# A nanobody against Cas2, side chain by side chain

The target was the CRISPR-associated endoribonuclease Cas2 from Chloroflexota. Its site comprised a helix, a strand and the loop connecting them.

Target sequence: MFVVISYDIADDRRRLKVAQTLLDFGGERVQRSVFECYITERNYERLQRGLRRHLDIEEDSVRFYVLCEHCRAQVNLWGVARPIERPGLRII

Starting nanobody (VHH): QVQLQESGGGLVQPGGSLRLSCAASGFTLSNGTMNWVRQAPGEGREWVSSILVGVDITYYADSVKGRFTIARDNVKNTLYLLMDSLKSDDTAVYYCARGLFTITAKLEYFQSWGQGTQVTVSS

Predicted starting complex, target first:
Amino acid sequence: MFVVISYDIADDRRRLKVAQTLLDFGGERVQRSVFECYITERNYERLQRGLRRHLDIEEDSVRFYVLCEHCRAQVNLWGVARPIERPGLRII
Amino acid sequence: QVQLQESGGGLVQPGGSLRLSCAASGFTLSNGTMNWVRQAPGEGREWVSSILVGVDITYYADSVKGRFTIARDNVKNTLYLLMDSLKSDDTAVYYCARGLFTITAKLEYFQSWGQGTQVTVSS
């Protein structure tokens, strides 16, 4: 499955922990606070549980966009973007 | 059309227990977030509890931790709030609310709201 994760986290320590968790699950940073991830359904559940440990939901927000393949194929890349490192393009 | 209907409120003694229900229609409680929010007389709305439905990750305000339990039943398409050890400070109208794809306790991200059910805790 393909998931875009966007977050708004003010605390530097929590923000770093969230980013590291996303990287550990094979996520790739495409904007300062935006990651894209090709992930299995089982590992998506594990990712959400891993993120829980680092969130203060009274101060933080995290948004998950699960895109179908048809919807993902319509994503456009504009301007300067991170180099594409893996199959399944994660650039918007 | 998304609709939410709370029930199960009432009058209860301090130390008592109550179970609130929120019946959902127009969508299935299979993903996203569902939330409980309360409003005491003359006060603003206060977030109480949330559940990320797909993985059942739960969150609680400090004021209710250890006393309240949020739960769901996909077969009945219903959200619950099990309230134990109730105090007079828990007197409020309780609302259920649907959060979109965002995990947050910030009320501005809640889009669909029920009409509320009154909980009164008094001796």

Every structure and change in binding here came from computation, not experiment. Numbering is sequential along each chain rather than by an antibody scheme.

At the start, the nanobody's CDR2 lay against the target helix, from Glu45 to Arg52. CDR3 made backbone hydrogen bonds with target Phe64, Val62 and Ile57, while framework Trp47 rested on the loop. Both chains had an Ile57.

## The helix face and the strand edge

The first candidate had asparagine in place of Ser50 and arginine in place of Ile57 in CDR2, plus glutamate in place of CDR3's Tyr109. Its complex was predicted to be far weaker than the starting one, with no reliable binding mode. Binder Ile57 had lain against target Gln48, Arg49 and Arg52, so charge repulsion was plausible, though the three mutations were not separated.

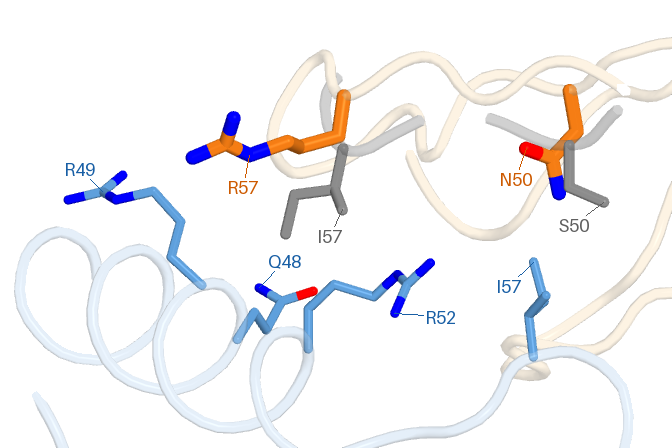
Arginine at binder 57 and asparagine at 50 near target Gln48, Arg49, Arg52 and Ile57, with old side chains gray, new ones orange and target residues blue. Each close-up shows one of several predicted models, with close polar atoms joined by dashes; the text counts only contacts that most of the models share.

In silico, alanine in place of CDR2's Val55, with leucine in place of CDR3's Phe101, left affinity about unchanged. Alanine gave up packing against target Glu45 and Gln48, leucine picked up Arg63 and Tyr65, and both positions kept their backbone hydrogen bonds. Loss and gain may have cancelled, and the starting design stayed.

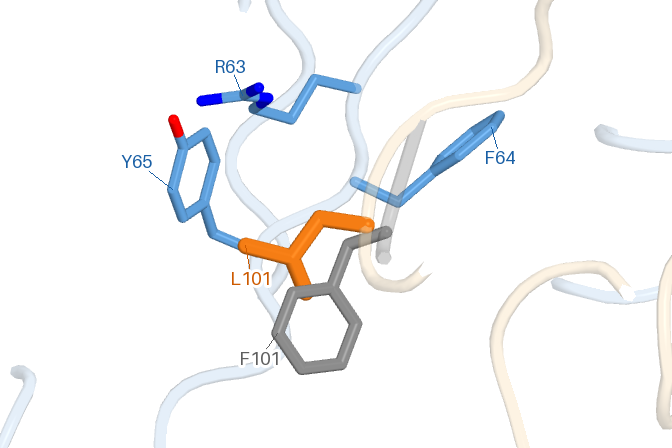
Leucine at binder 101 beside target Arg63, Phe64 and Tyr65.

The predicted effect of leucine in place of CDR2's Gly54 was to strengthen binding. Glycine had made no lasting contact, whereas leucine reached target Tyr44 and Glu45. Covering that helix surface apparently outweighed the loss of CDR2's backbone hydrogen bonds to Arg49 and Arg52. This became the best design so far.

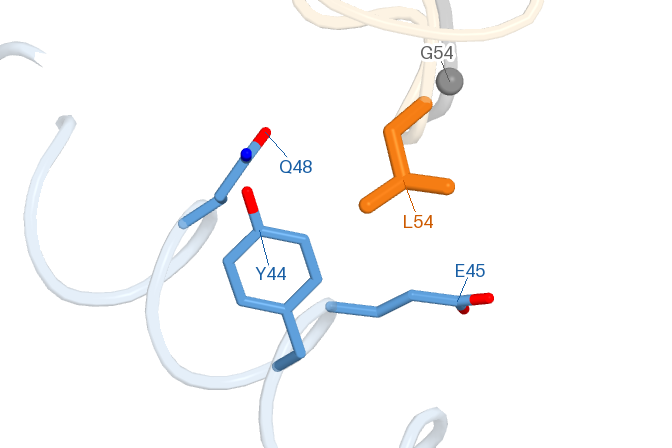
Leucine at binder 54 beside target Tyr44, Glu45 and Gln48.

With alanine in place of binder Phe101, the modelled complex was much weaker than that of the best design so far. The nanobody could no longer be placed with confidence. Phenylalanine's only steady contact had been a backbone bond to target Phe64, which alanine could also make, so the contacts did not explain this.

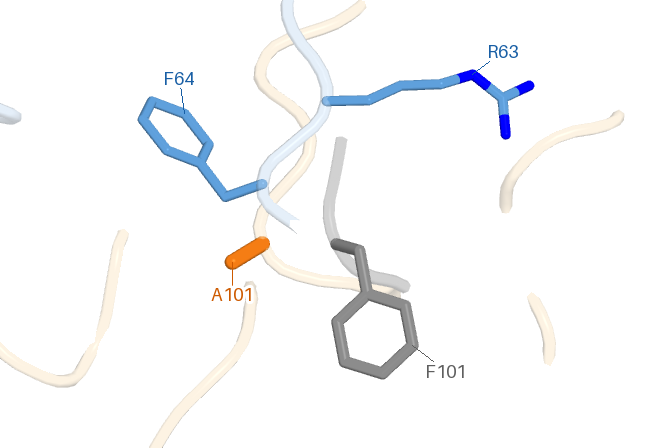
Alanine at binder 101 near target Arg63 and Phe64.

By computation, glutamine in place of CDR3's Thr102 lowered affinity sharply. Threonine had hydrogen-bonded to target Arg63, and the variant found no settled position. A long, flexible side chain may suit this strand-like stretch less than a short, β-branched one.

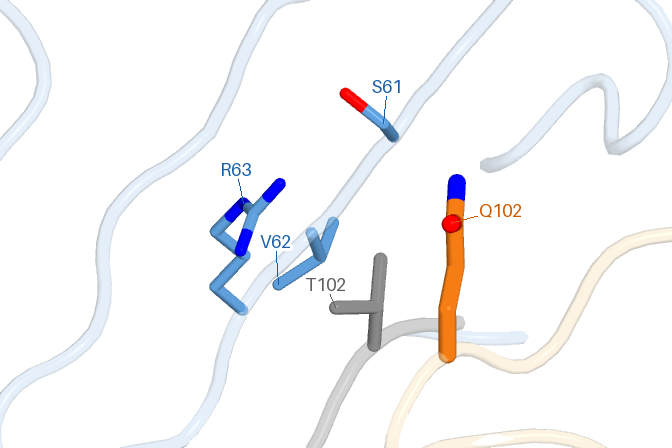
Glutamine at binder 102 near target Ser61, Val62 and Arg63.

Leucine in place of Phe101 and alanine in place of Tyr109, both in CDR3, were expected to leave binding much as it was. Leucine kept the backbone bond to target Phe64 and also leaned on that residue, while alanine shed only glancing contacts with Asp8, Ser61 and Arg63. Neither was carried forward.

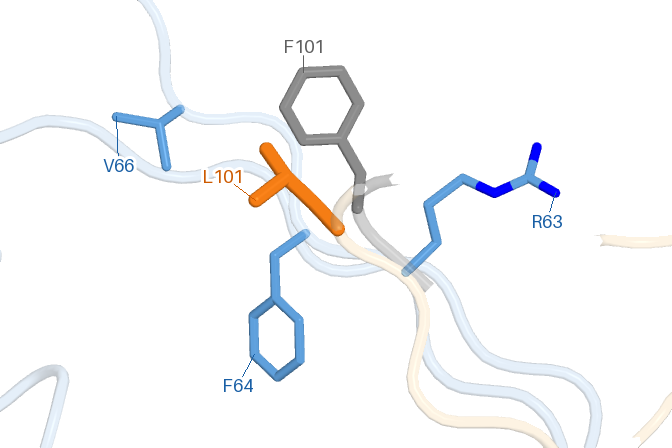
Leucine at binder 101 beside target Arg63, Phe64 and Val66.

The candidate with isoleucine in place of CDR2's Leu52 and asparagine in place of Phe101 was predicted to bind more tightly, and became the best design so far. Isoleucine grazed target Gln48, where leucine had had no steady partner. Asparagine retained the Phe64 backbone bond and added packing against Arg63, a plausible neighbour for a polar amide. Either mutation could have supplied the gain.

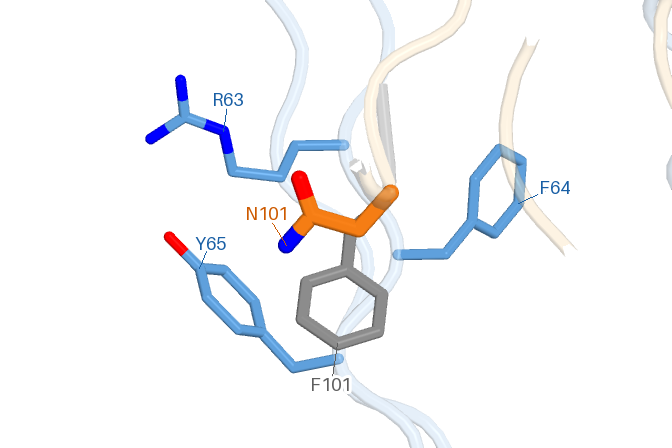
Asparagine at binder 101 beside target Arg63, Phe64 and Tyr65.

## The acidic loop and the Tyr44 patch

In silico, histidine in place of Thr102 with asparagine in place of Lys106, both in CDR3, greatly reduced affinity. No dependable complex emerged. Threonine had engaged target Arg63, while lysine had lain along Glu59 and bonded to its backbone. Either added bulk at the strand or lost charge beside the acidic loop could have hurt.

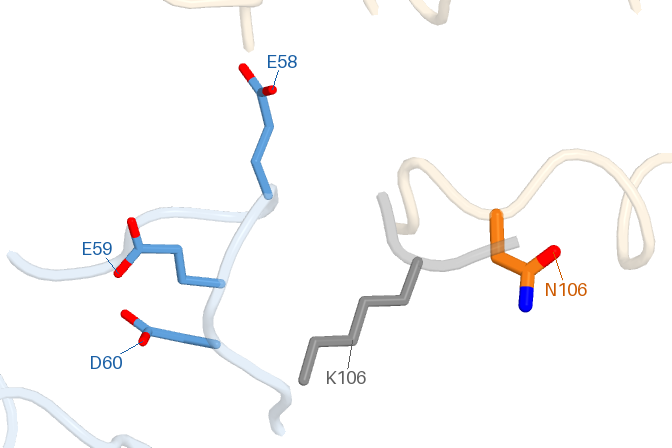
Asparagine at binder 106 near target Glu58, Glu59 and Asp60.

What isoleucine in place of binder Leu54 and asparagine in place of Lys106 did to predicted binding was weaken it severely. Leucine had covered target Tyr44, Glu45 and Gln48, and the variant had no convincing placement. Asparagine 106 had now featured in two failures, but altered branching at 54 remained a possible cause.

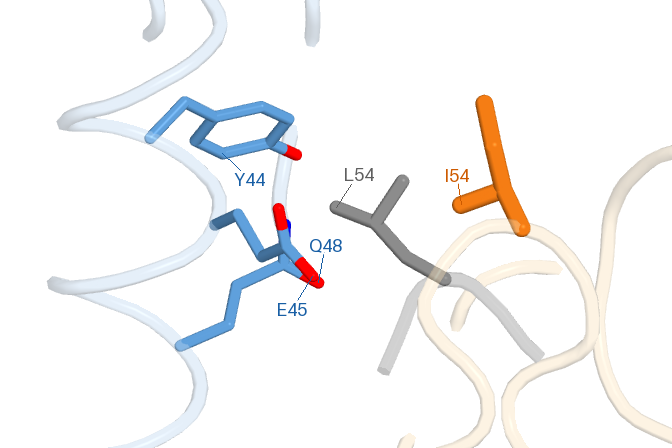
Isoleucine at binder 54 near target Tyr44, Glu45 and Gln48.

With phenylalanine in place of both binder Leu54 and Asn101, the modelled complex was less tight than that of the best design so far. The ring at 54 kept target Tyr44 and Glu45 but lost Gln48, and binder Val55 stopped packing against Arg49. Contacts at 101 were unchanged, which suggested a poorer fit on the helix without proving it.

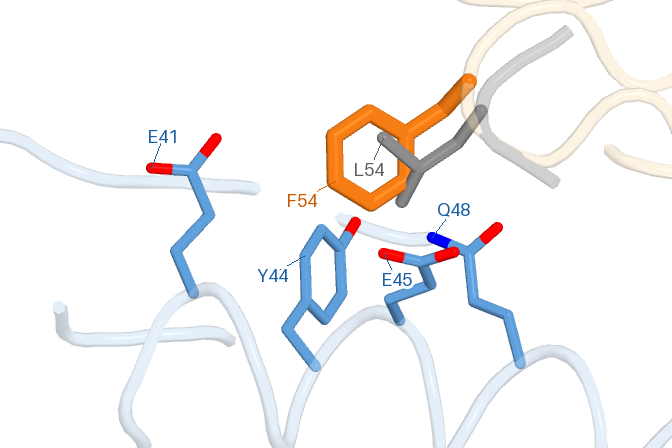
Phenylalanine at binder 54 beside target Glu41, Tyr44, Glu45 and Gln48.

Histidine in place of binder Leu54, with valine in place of Thr102, lowered computed affinity a great deal. Histidine held only target Tyr44, while valine stayed against Arg63 without threonine's hydrogen bond. A polar ring may have covered the helix poorly, though this pair alone could not assign the blame.

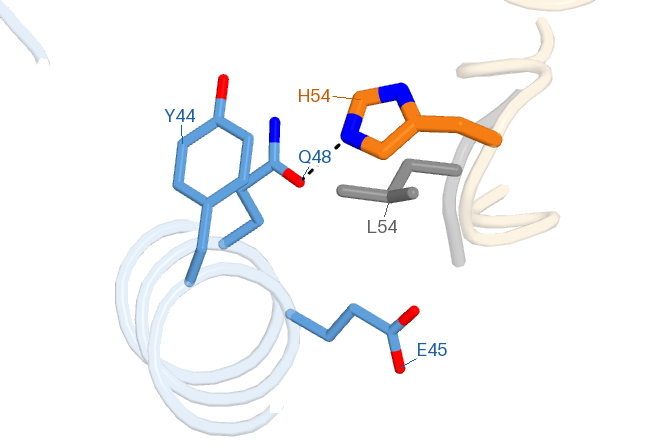
Histidine at binder 54 near target Tyr44, Glu45 and Gln48.

## Along the strand and into the loop

Tyrosine in place of both CDR1's Asn31 and CDR3's Ile103, with isoleucine in place of CDR2's Tyr59, was predicted to weaken binding drastically. The binding mode became uncertain. Asn31 had brushed target Tyr44 and Gln48, Tyr59 had rested on target Ile57, and Ile103 had nestled against Leu55 and Phe64. That hydrophobic spot may not have accommodated a larger, hydroxyl-bearing ring.

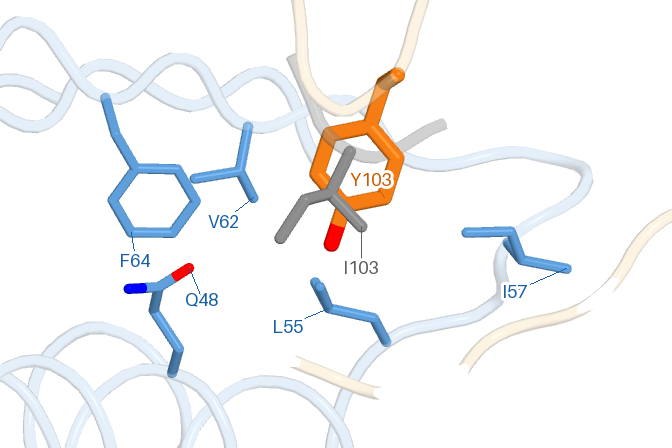
Tyrosine at binder 103 near target Leu55, Val62 and Phe64.

The candidate with arginine in place of CDR3's Ala105 was expected to bind far less tightly. It could not be positioned reliably. Alanine had sat against target Ile57 and Glu58, with a backbone bond to the former. So close an approach probably left no room for arginine, despite the nearby acids.

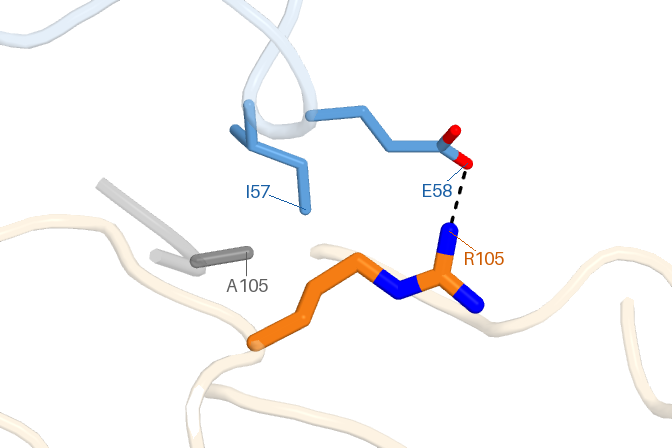
Arginine at binder 105 near target Ile57 and Glu58.

In silico, leucine in place of binder Tyr59 and valine in place of Thr102 raised affinity, and both were carried forward. Leucine added target Arg52 to the existing Ile57 contact. Valine, shaped like threonine, kept the packing against Arg63 but not the hydrogen bond. Elsewhere, binder Leu100's backbone bonded to Arg63 and binder Ile52 reached Arg52, although Lys106 lost its bond to Glu59. Valine's acceptance here pointed to histidine 54 as the earlier culprit.

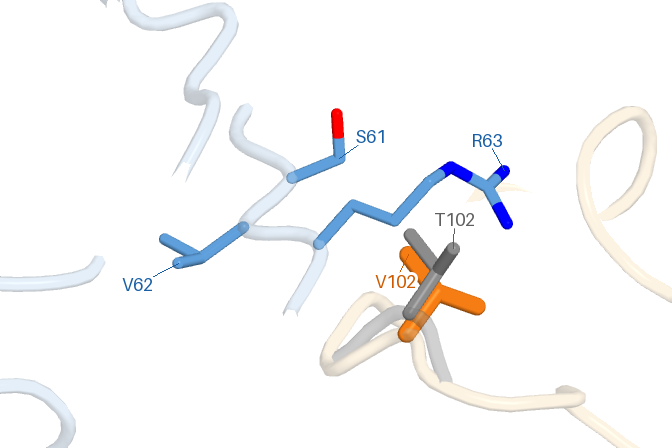
Valine at binder 102 beside target Ser61, Val62 and Arg63.

The computed effect of isoleucine in place of Thr104 and valine in place of Ala105, in CDR3, was to weaken binding greatly. No credible arrangement remained. Threonine had bonded to the backbone of target Ile57 and Asp60. Isoleucine lacks the hydroxyl for that, and valine may have crowded the loop.

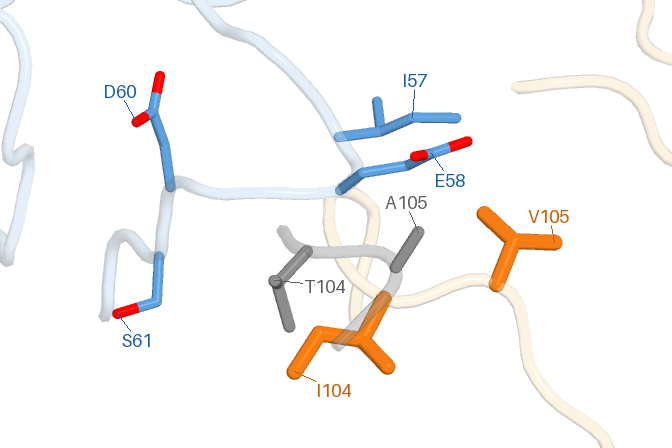
Isoleucine at binder 104 and valine at 105 near target Ile57, Glu58, Asp60 and Ser61.

## Around the target's arginines

With lysine in place of binder Val55, aspartate in place of Leu59 and arginine in place of Lys106, the predicted complex was far weaker. Its geometry was unresolved. Valine had touched target Glu45 and Arg49, leucine Arg52 and Ile57, and lysine Glu59. Putting charges at the two hydrophobic packing positions may have been costly.

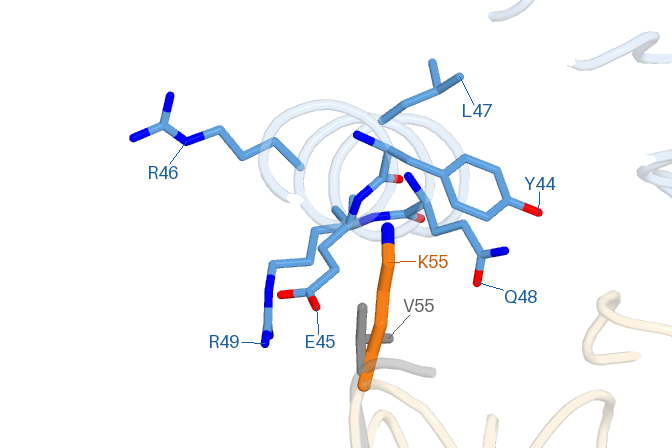
Lysine at binder 55, overlaid on the earlier design's pose, near target Tyr44 through Arg49.

By computation, tryptophan in place of binder Ile57 and tyrosine in place of CDR3's Leu100 cut affinity steeply, leaving no trustworthy placement. Isoleucine had fitted against target Arg49 and Arg52, and Leu100's backbone had bonded to Arg63. Both candidates that enlarged position 57 fared badly, hinting at limited room, though neither changed it alone.

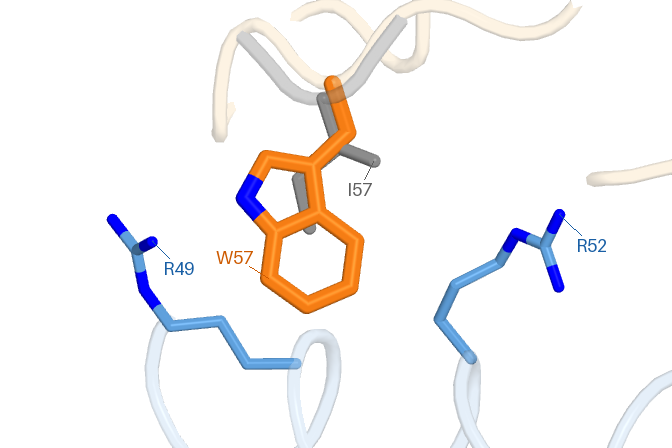
Tryptophan at binder 57 near target Arg49 and Arg52.

Tyrosine in place of binder Leu59, with alanine in place of Tyr109 and aspartate in place of Gln111 in CDR3, was predicted to strengthen binding, and all three were kept. The restored tyrosine touched target Ile57 but not Arg52. Alanine gave up a hydrogen bond to Asp8 and packing against Ser61, and aspartate lost glutamine's faint touch on Arg63. Binder Lys106 regained its bond to Glu59, while Ile52 and Leu100 lost their recent contacts. These changes, mostly losses, did not explain the improvement.

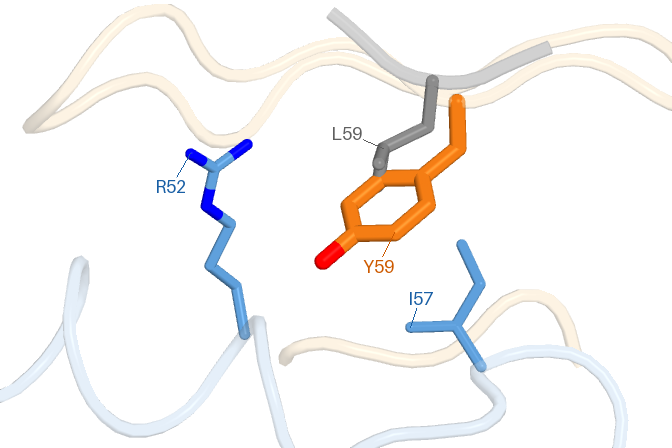
Tyrosine at binder 59 near target Arg52 and Ile57.

## The whole interface

That candidate was the best overall, with far better predicted binding than the start. It carried Ile52, Leu54, Asn101, Val102, Ala109 and Asp111, and its unchanged Asn31 hydrogen-bonded to target Tyr44, Gln48 and the Phe64 backbone.

Final nanobody: QVQLQESGGGLVQPGGSLRLSCAASGFTLSNGTMNWVRQAPGEGREWVSSIIVLVDITYYADSVKGRFTIARDNVKNTLYLLMDSLKSDDTAVYYCARGLNVITAKLEAFDSWGQGTQVTVSS

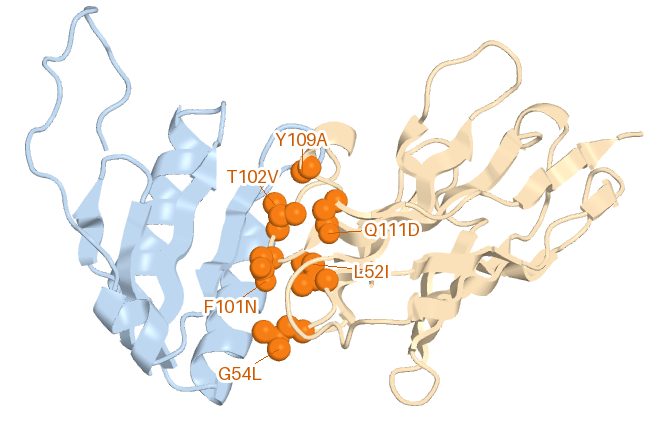
The final complex, with the target pale blue, the binder pale orange and side chains that differ from the start as orange spheres.

The predictions favored a CDR3 whose backbone paired with target Phe64, Val62 and Ile57 through positions 101, 103 and 105. Asparagine, leucine or phenylalanine served at 101, and compact valine or threonine at 102. Hydrophobic Ile103, hydroxyl-bearing Thr104, small Ala105 and Lys106 beside the acidic loop were best retained, though of these only 105 was tested alone.

On the helix, they favored leucine at binder 54, with modest aliphatic side chains at 55 and 57, while Trp47 and tyrosine or leucine at 59 covered target Ile57. They argued against alanine at 101, glutamine at 102 and arginine at 105 and, less certainly because mutations came together, against rings at 54, extra bulk at 57 or 103, and charges at CDR2's packing positions.